A minibinder for a Microbacteriaceae effector binding domain

The surface covered by this binder ran from the end of a helix, along an alanine-rich loop, and onto a group of strands carrying both hydrophobic and charged side chains. It belonged to our target, a bacterial transcription activator effector binding domain-containing protein from Microbacteriaceae.

The target had this sequence: MPDPTVQSPAFLTHKTVHSAVVRGIDVPVEDMIRFLDAAFSALRAASDAAAIAVDGSGFTVYHTELEGNIRVDAGYPLIAQLDGPIEFNGVTIEPGELEGGDLARAVFVGPYSELRGAWLEFLEGLEAQGKTPAMPYVEVYRALPSPVADPSALRTDLFAYV

We started from an 86-residue minibinder, which met it with two helices and the loop between them: MKNLSGPDRAELLVLRAELFEMYTLNRARFNELYELSPELFGFDAKPEEDYTEEQKKIAAELKIVRKNFREVLILFRKAHKALYKT

Predicted complex (target, then binder):
Amino acid sequence: MPDPTVQSPAFLTHKTVHSAVVRGIDVPVEDMIRFLDAAFSALRAASDAAAIAVDGSGFTVYHTELEGNIRVDAGYPLIAQLDGPIEFNGVTIEPGELEGGDLARAVFVGPYSELRGAWLEFLEGLEAQGKTPAMPYVEVYRALPSPVADPSALRTDLFAYV
Amino acid sequence: MKNLSGPDRAELLVLRAELFEMYTLNRARFNELYELSPELFGFDAKPEEDYTEEQKKIAAELKIVRKNFREVLILFRKAHKALYKT
């Protein structure tokens, strides 16, 4: 019986990708959404101004469990590397890398409010297959080729190192 | 940095504006290609052996657009630095 929210994981190996990132170090978990909203807003404004050139979907990197103070990054892949940090709308955007390696990927289709459940199902499924998923966990936010902005149609790809 | 004369600065401002327009056009086309097939983008982009025929056409154009986008960005940054010496 298919659950349309999380599909069977795929396994892939990919190379390190250069990115623009806003690093969240020691962020209270209750402030995470506010931090990410400000970070992505600054990254998009930088793209609008040609300070960075975005090469694909935005992503969030979770380096810690989501409790207490967390370490989380917001980013975009780049057409051309940044040479150094830039300031945009009071936010520091830094050159970064999304580390290459062996990953498991799940496709989740649904509203962002269901992402926690999708992660649990994904990670439990990997463990049931004998895998040992490792941080960092990466969320990639993908638009569907659809004219309708329906939250239930949002696509988020979930990645864990294996 | 050397002092730019008024006419030289005016020429550089025009060039930067033209490059910004080209950046905007490339970004718009890039975003259109993204909306057509998000699977072709990012660090986990779908491998070429799995492309549909439609995705092969999109990927061919994307290769050209990425190249142009990168070249325009580099020139824009150079023009911007020359104007503001940062």

Every structure and every effect on binding here was computed, so take them as a model's plausible guesses and not as measurements. Each mutant was made from the best design so far, which I will call the current lead.

The first change was F20N, and its predicted effect was a far looser hold on the target. In the binder's first helix, F20 had rested against the target's A49 and A50. Asparagine only grazed A50, and the binder's R27 also lost its packing against target S47 and D48. A small polar side chain was presumably a poor cover for these alanines. The starting design remained the current lead.

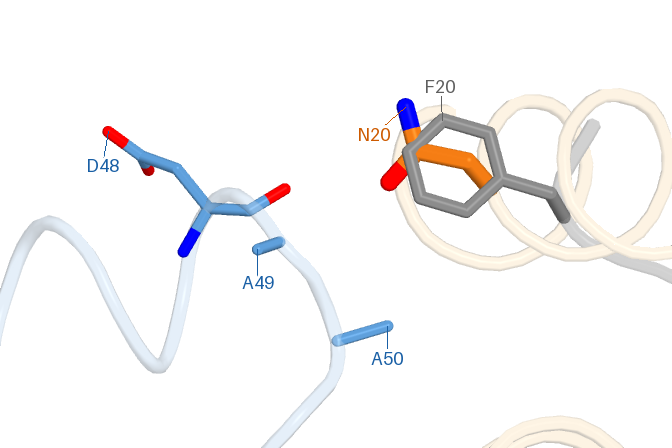
F20N beside target D48, A49 and A50, with the old side chain in gray, the new one in orange and target residues in blue. The close-ups each come from a single predicted structure, whose polar contacts are dashed; the text counts only contacts that most of the models share.

Y34H, it seemed, left predicted affinity about where it was. Further along the first helix, the tyrosine had made hydrogen bonds to target S57 and the backbone of A143. Histidine kept the bond to S57 and simply leaned on A143, which suggested that the backbone bond was dispensable. The mutation was not kept.

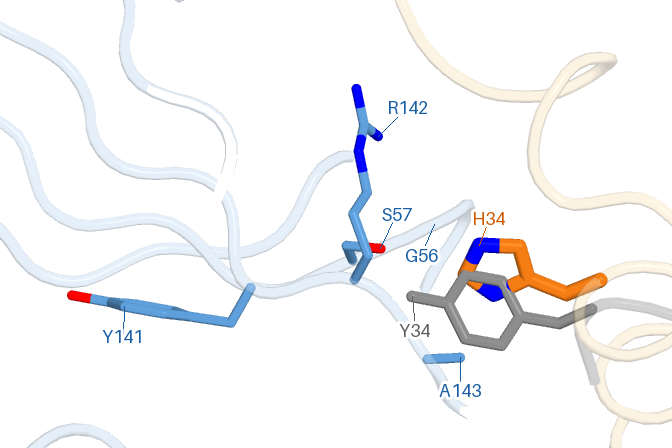
Y34H with target G56, S57, R142 and A143.

Versus the current lead, the R27H mutant was predicted to be the weaker binder. This first-helix arginine had lain against target S47 and D48, with a hydrogen bond to the serine and a salt bridge to the aspartate. Histidine, shorter and mostly uncharged, held on to S47 alone. Losing D48 was the likely cost, and the arginine stayed.

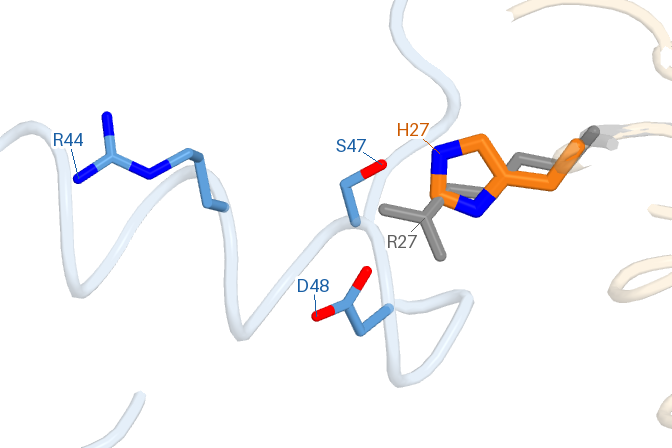
R27H with target R44, S47 and D48.

After R66F, the computed affinity was far lower. From the binder's second helix, R66 had formed a salt bridge with target D55, whereas phenylalanine settled against target I79. The binder's R27 also lost its salt bridge to target D48 and its packing on S47 and D48. A new hydrophobic contact apparently could not repay those losses, so R66 was retained.

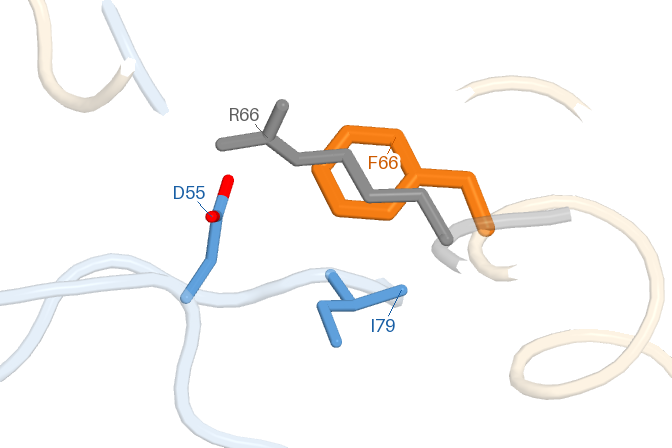
R66F with target D55 and I79.

The next change was Y34E, and the modelled hold was neither clearly tighter nor looser. Glutamate gave up the hydrogen bond to the backbone of target A143 but preserved the one to S57. Tyrosine, histidine and glutamate all reached that serine and fared alike, so a ring did not appear necessary here. The current lead kept its tyrosine.

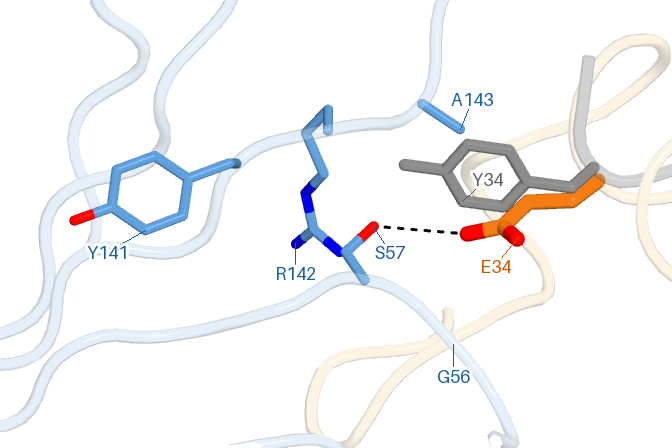
Y34E with target G56, S57, R142 and A143.

It appeared from the prediction that D44G left affinity higher. In the binder's loop, the aspartate had formed salt bridges with target R105 and R142 and touched F159, but it also sat near the like charge of target D157. With glycine, the backbone at both binder G44 and A45 hydrogen bonded to target H14. The binder's F43 traded its packing on target H14 for L103 and gained a backbone bond to R142. Relief from repulsion and a more pliable loop may together have outweighed the lost salt bridges. This mutant became the current lead.

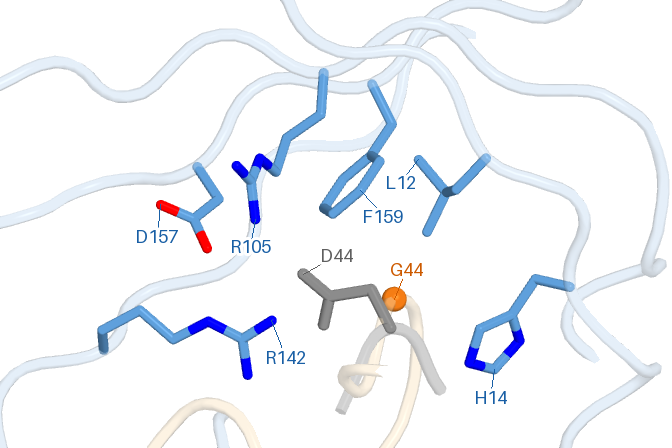
D44G with target H14, R105, R142, D157 and F159.

Set against that new lead, the F30H mutant was probably the stronger binder, according to the model. On the first helix, phenylalanine had lain against target D55 and I79. Histidine let go of I79 but stayed on D55 and added a hydrogen bond to it, and a polar ring plausibly made a better neighbour for a carboxylate. The binder's Y23, Y34 and F41 also gained packing on target A53, S57 and G56, respectively. F30H was carried forward with D44G.

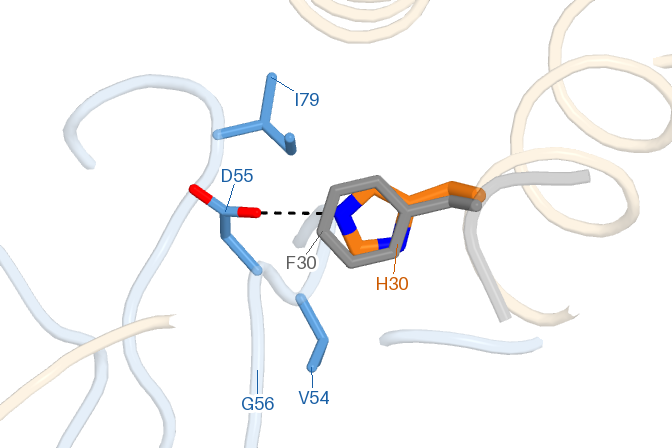
F30H with target V54, D55, G56 and I79.

After L25A, the expected affinity was about the same. Neither leucine nor alanine made lasting contact with the target from this first-helix position, which fitted the lack of effect. The leucine stayed.

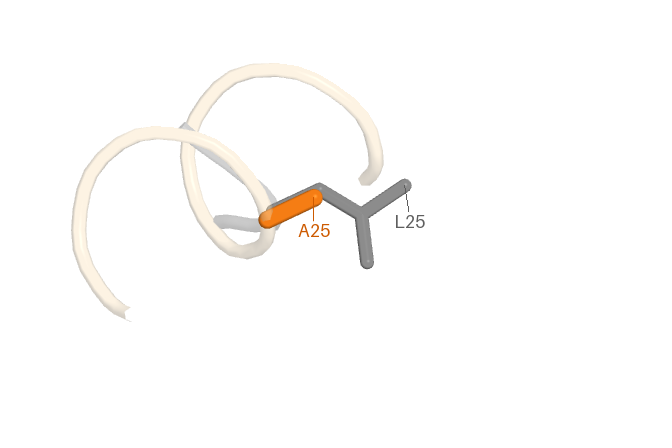
L25A, with no target residue near enough to be drawn.

Then came E39D, with a predicted grip neither firmer nor weaker to speak of. The loop glutamate had only brushed target R142 and R155. Aspartate made a salt bridge with R155 but also came near the negative charge of target D157, so attraction and repulsion may have cancelled. The current lead was unchanged.

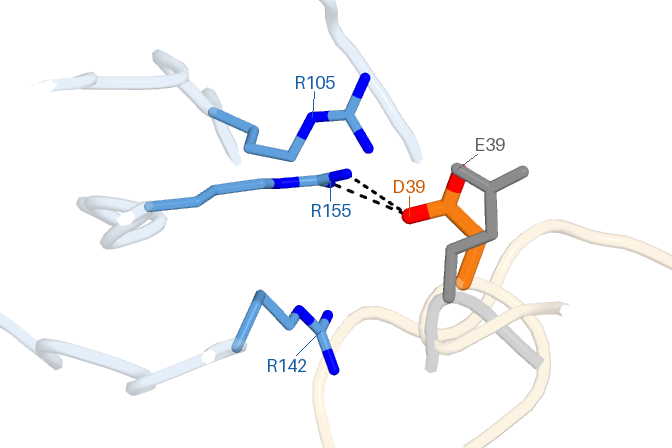
E39D with target R105, R142 and R155.

H30R seemed to leave the modelled affinity far lower. Arginine gave up histidine's hydrogen bond and packing with target D55 and bonded to the backbone of V54 instead, while the binder's Y34 lost its packing on target G56 and S57. You might have expected a salt bridge with D55, but none appeared. Taken together, the variants suggested that this position suited a compact ring resting on D55, preferably one able to hydrogen bond. Histidine was retained.

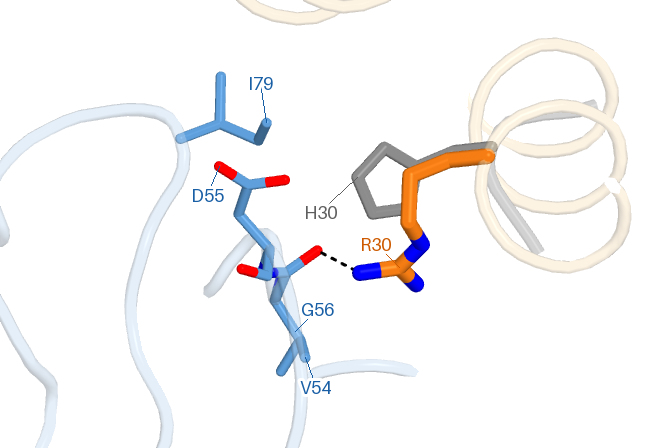
H30R with target V54, D55, G56 and I79.

Compared with the current lead, the P38W mutant was predicted to bind about equally well. The loop proline had hydrogen bonded through its backbone to target R142. Tryptophan instead lay against target R142 and R155, and the binder's Y34 lost its packing on target S57. It looked like an even exchange, and it was not adopted.

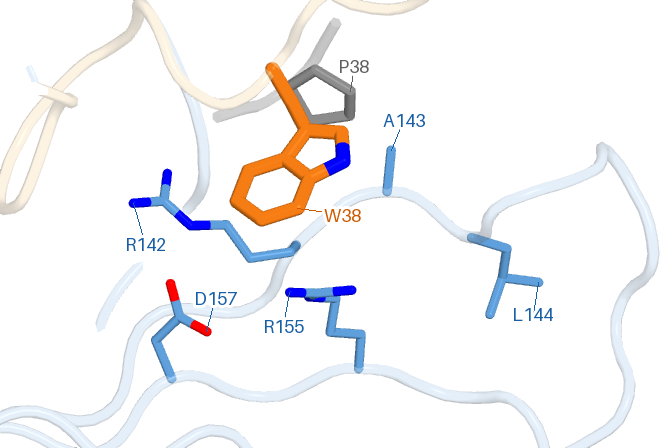
P38W with target R142, A143, L144 and R155.

After L73H, the predicted affinity was higher. On the second helix, leucine had touched only target A53. Histidine kept that contact, extended it to A50 and I52, and hydrogen bonded to the backbone of A50. Nearby, the binder's R77 exchanged a bond to the backbone of target Q81 for packing on A51. The small side chains of this target loop probably left its backbone accessible to a ring that could both pack and bond. L73H joined the current lead.

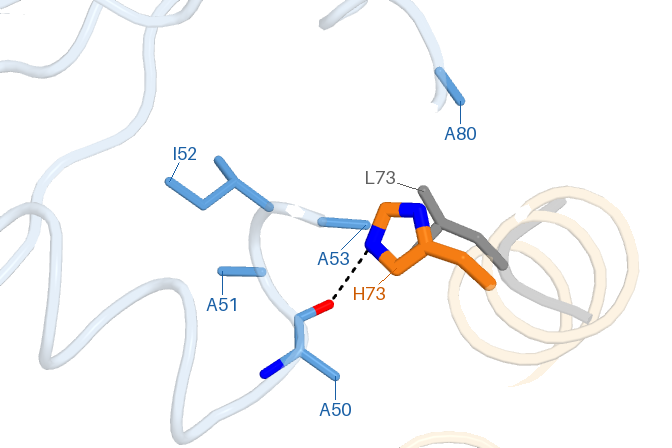
L73H with target A50, A51, I52 and A53.

With the change G42H, the computed hold was neither appreciably tighter nor looser. The loop glycine had only skimmed target H14, V17, D55 and P77. Histidine nestled against V17 and P77, its backbone bonded to R142 and to the backbone of S57, and the binder's F43 gained contact with target V140. These added contacts did not explain the flat result. Glycine stayed.

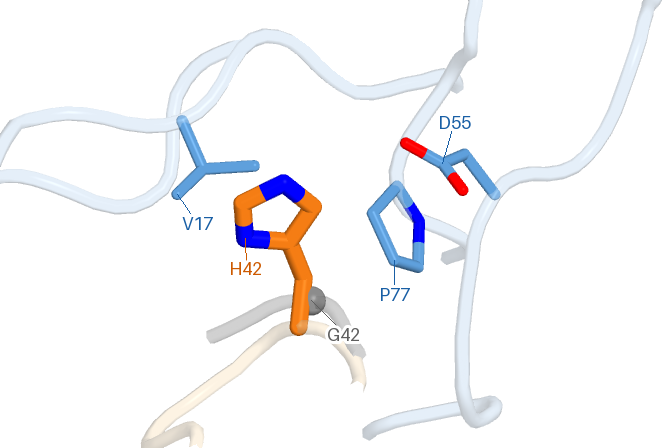
G42H with target V17, D55 and P77.

F43Y appeared to leave the expected affinity much as it was. Either ring reached from the binder's loop into the hydrophobic patch of target V17, L98, L103, V138 and F159, with the same backbone bond to R142. The tyrosine hydroxyl added a hydrogen bond to target Y161, which perhaps only repaid the cost of taking it out of water. Phenylalanine was kept.

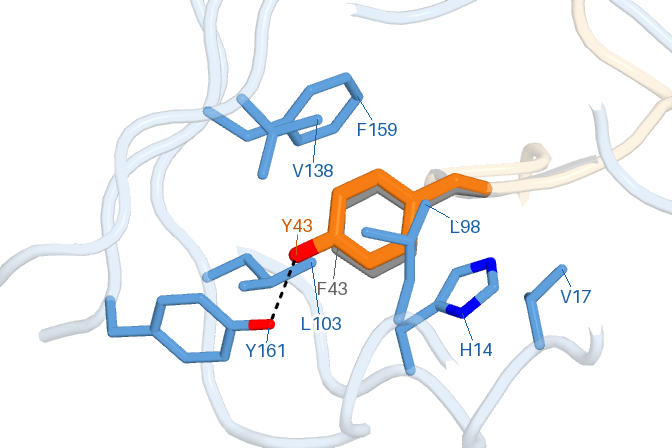
F43Y with target V17, L98, L103, V138, F159 and Y161.

Versus the current lead, the F41Y mutant was, by prediction, about as good a binder. Both loop residues sat against target G56 and bonded through their backbone to R142. The extra hydroxyl found no partner on the target, and the mutation was not carried forward.

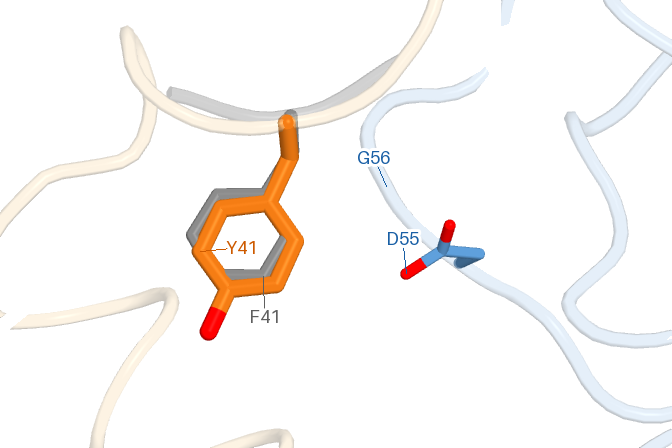
F41Y with target D55 and G56.

The best design overall was therefore F30H/D44G/L73H. It was predicted to bind far better than the start, and its interface was modelled with confidence.

Its sequence was: MKNLSGPDRAELLVLRAELFEMYTLNRARHNELYELSPELFGFGAKPEEDYTEEQKKIAAELKIVRKNFREVHILFRKAHKALYKT

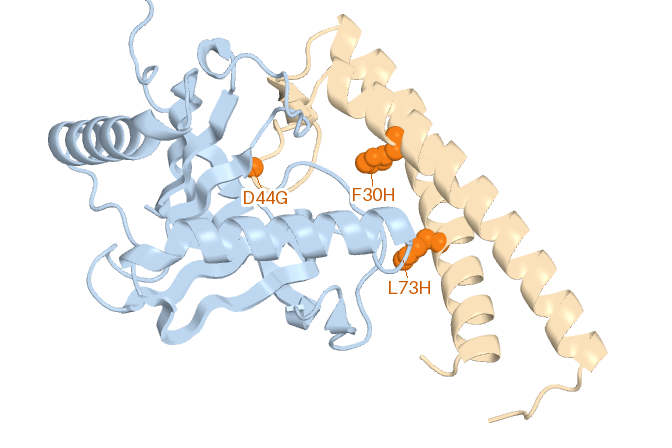
The whole final complex, with the target in pale blue, the binder in pale orange and the F30H/D44G/L73H positions as orange spheres.

So what did this target want from a binder? Around the target's alanine-rich stretch, the predictions favored an aromatic cover at binder position 20 and a histidine at 73 that could both pack and reach the backbone. The binder's Y23, F69 and F76 also lined that stretch, though they were never varied. The target's acidic residues were best met by binder arginines at 27 and 66, paired with D48 and D55, and by histidine at 30, bonded to D55. Over the strands, the favored binder loop had phenylalanine or tyrosine at 43 in the hydrophobic patch and glycine at 44, with backbone bonds to target H14 and R142.

Binder position 34 accepted each tested partner for target S57, and the substitutions at 25, 38, 39, 41 and 42 made little difference. What the predictions advised against in the binder was a small polar residue at 20, giving up the salt bridges at 27 or 66, a long arginine at 30, and an aspartate at 44 beside the target's D157.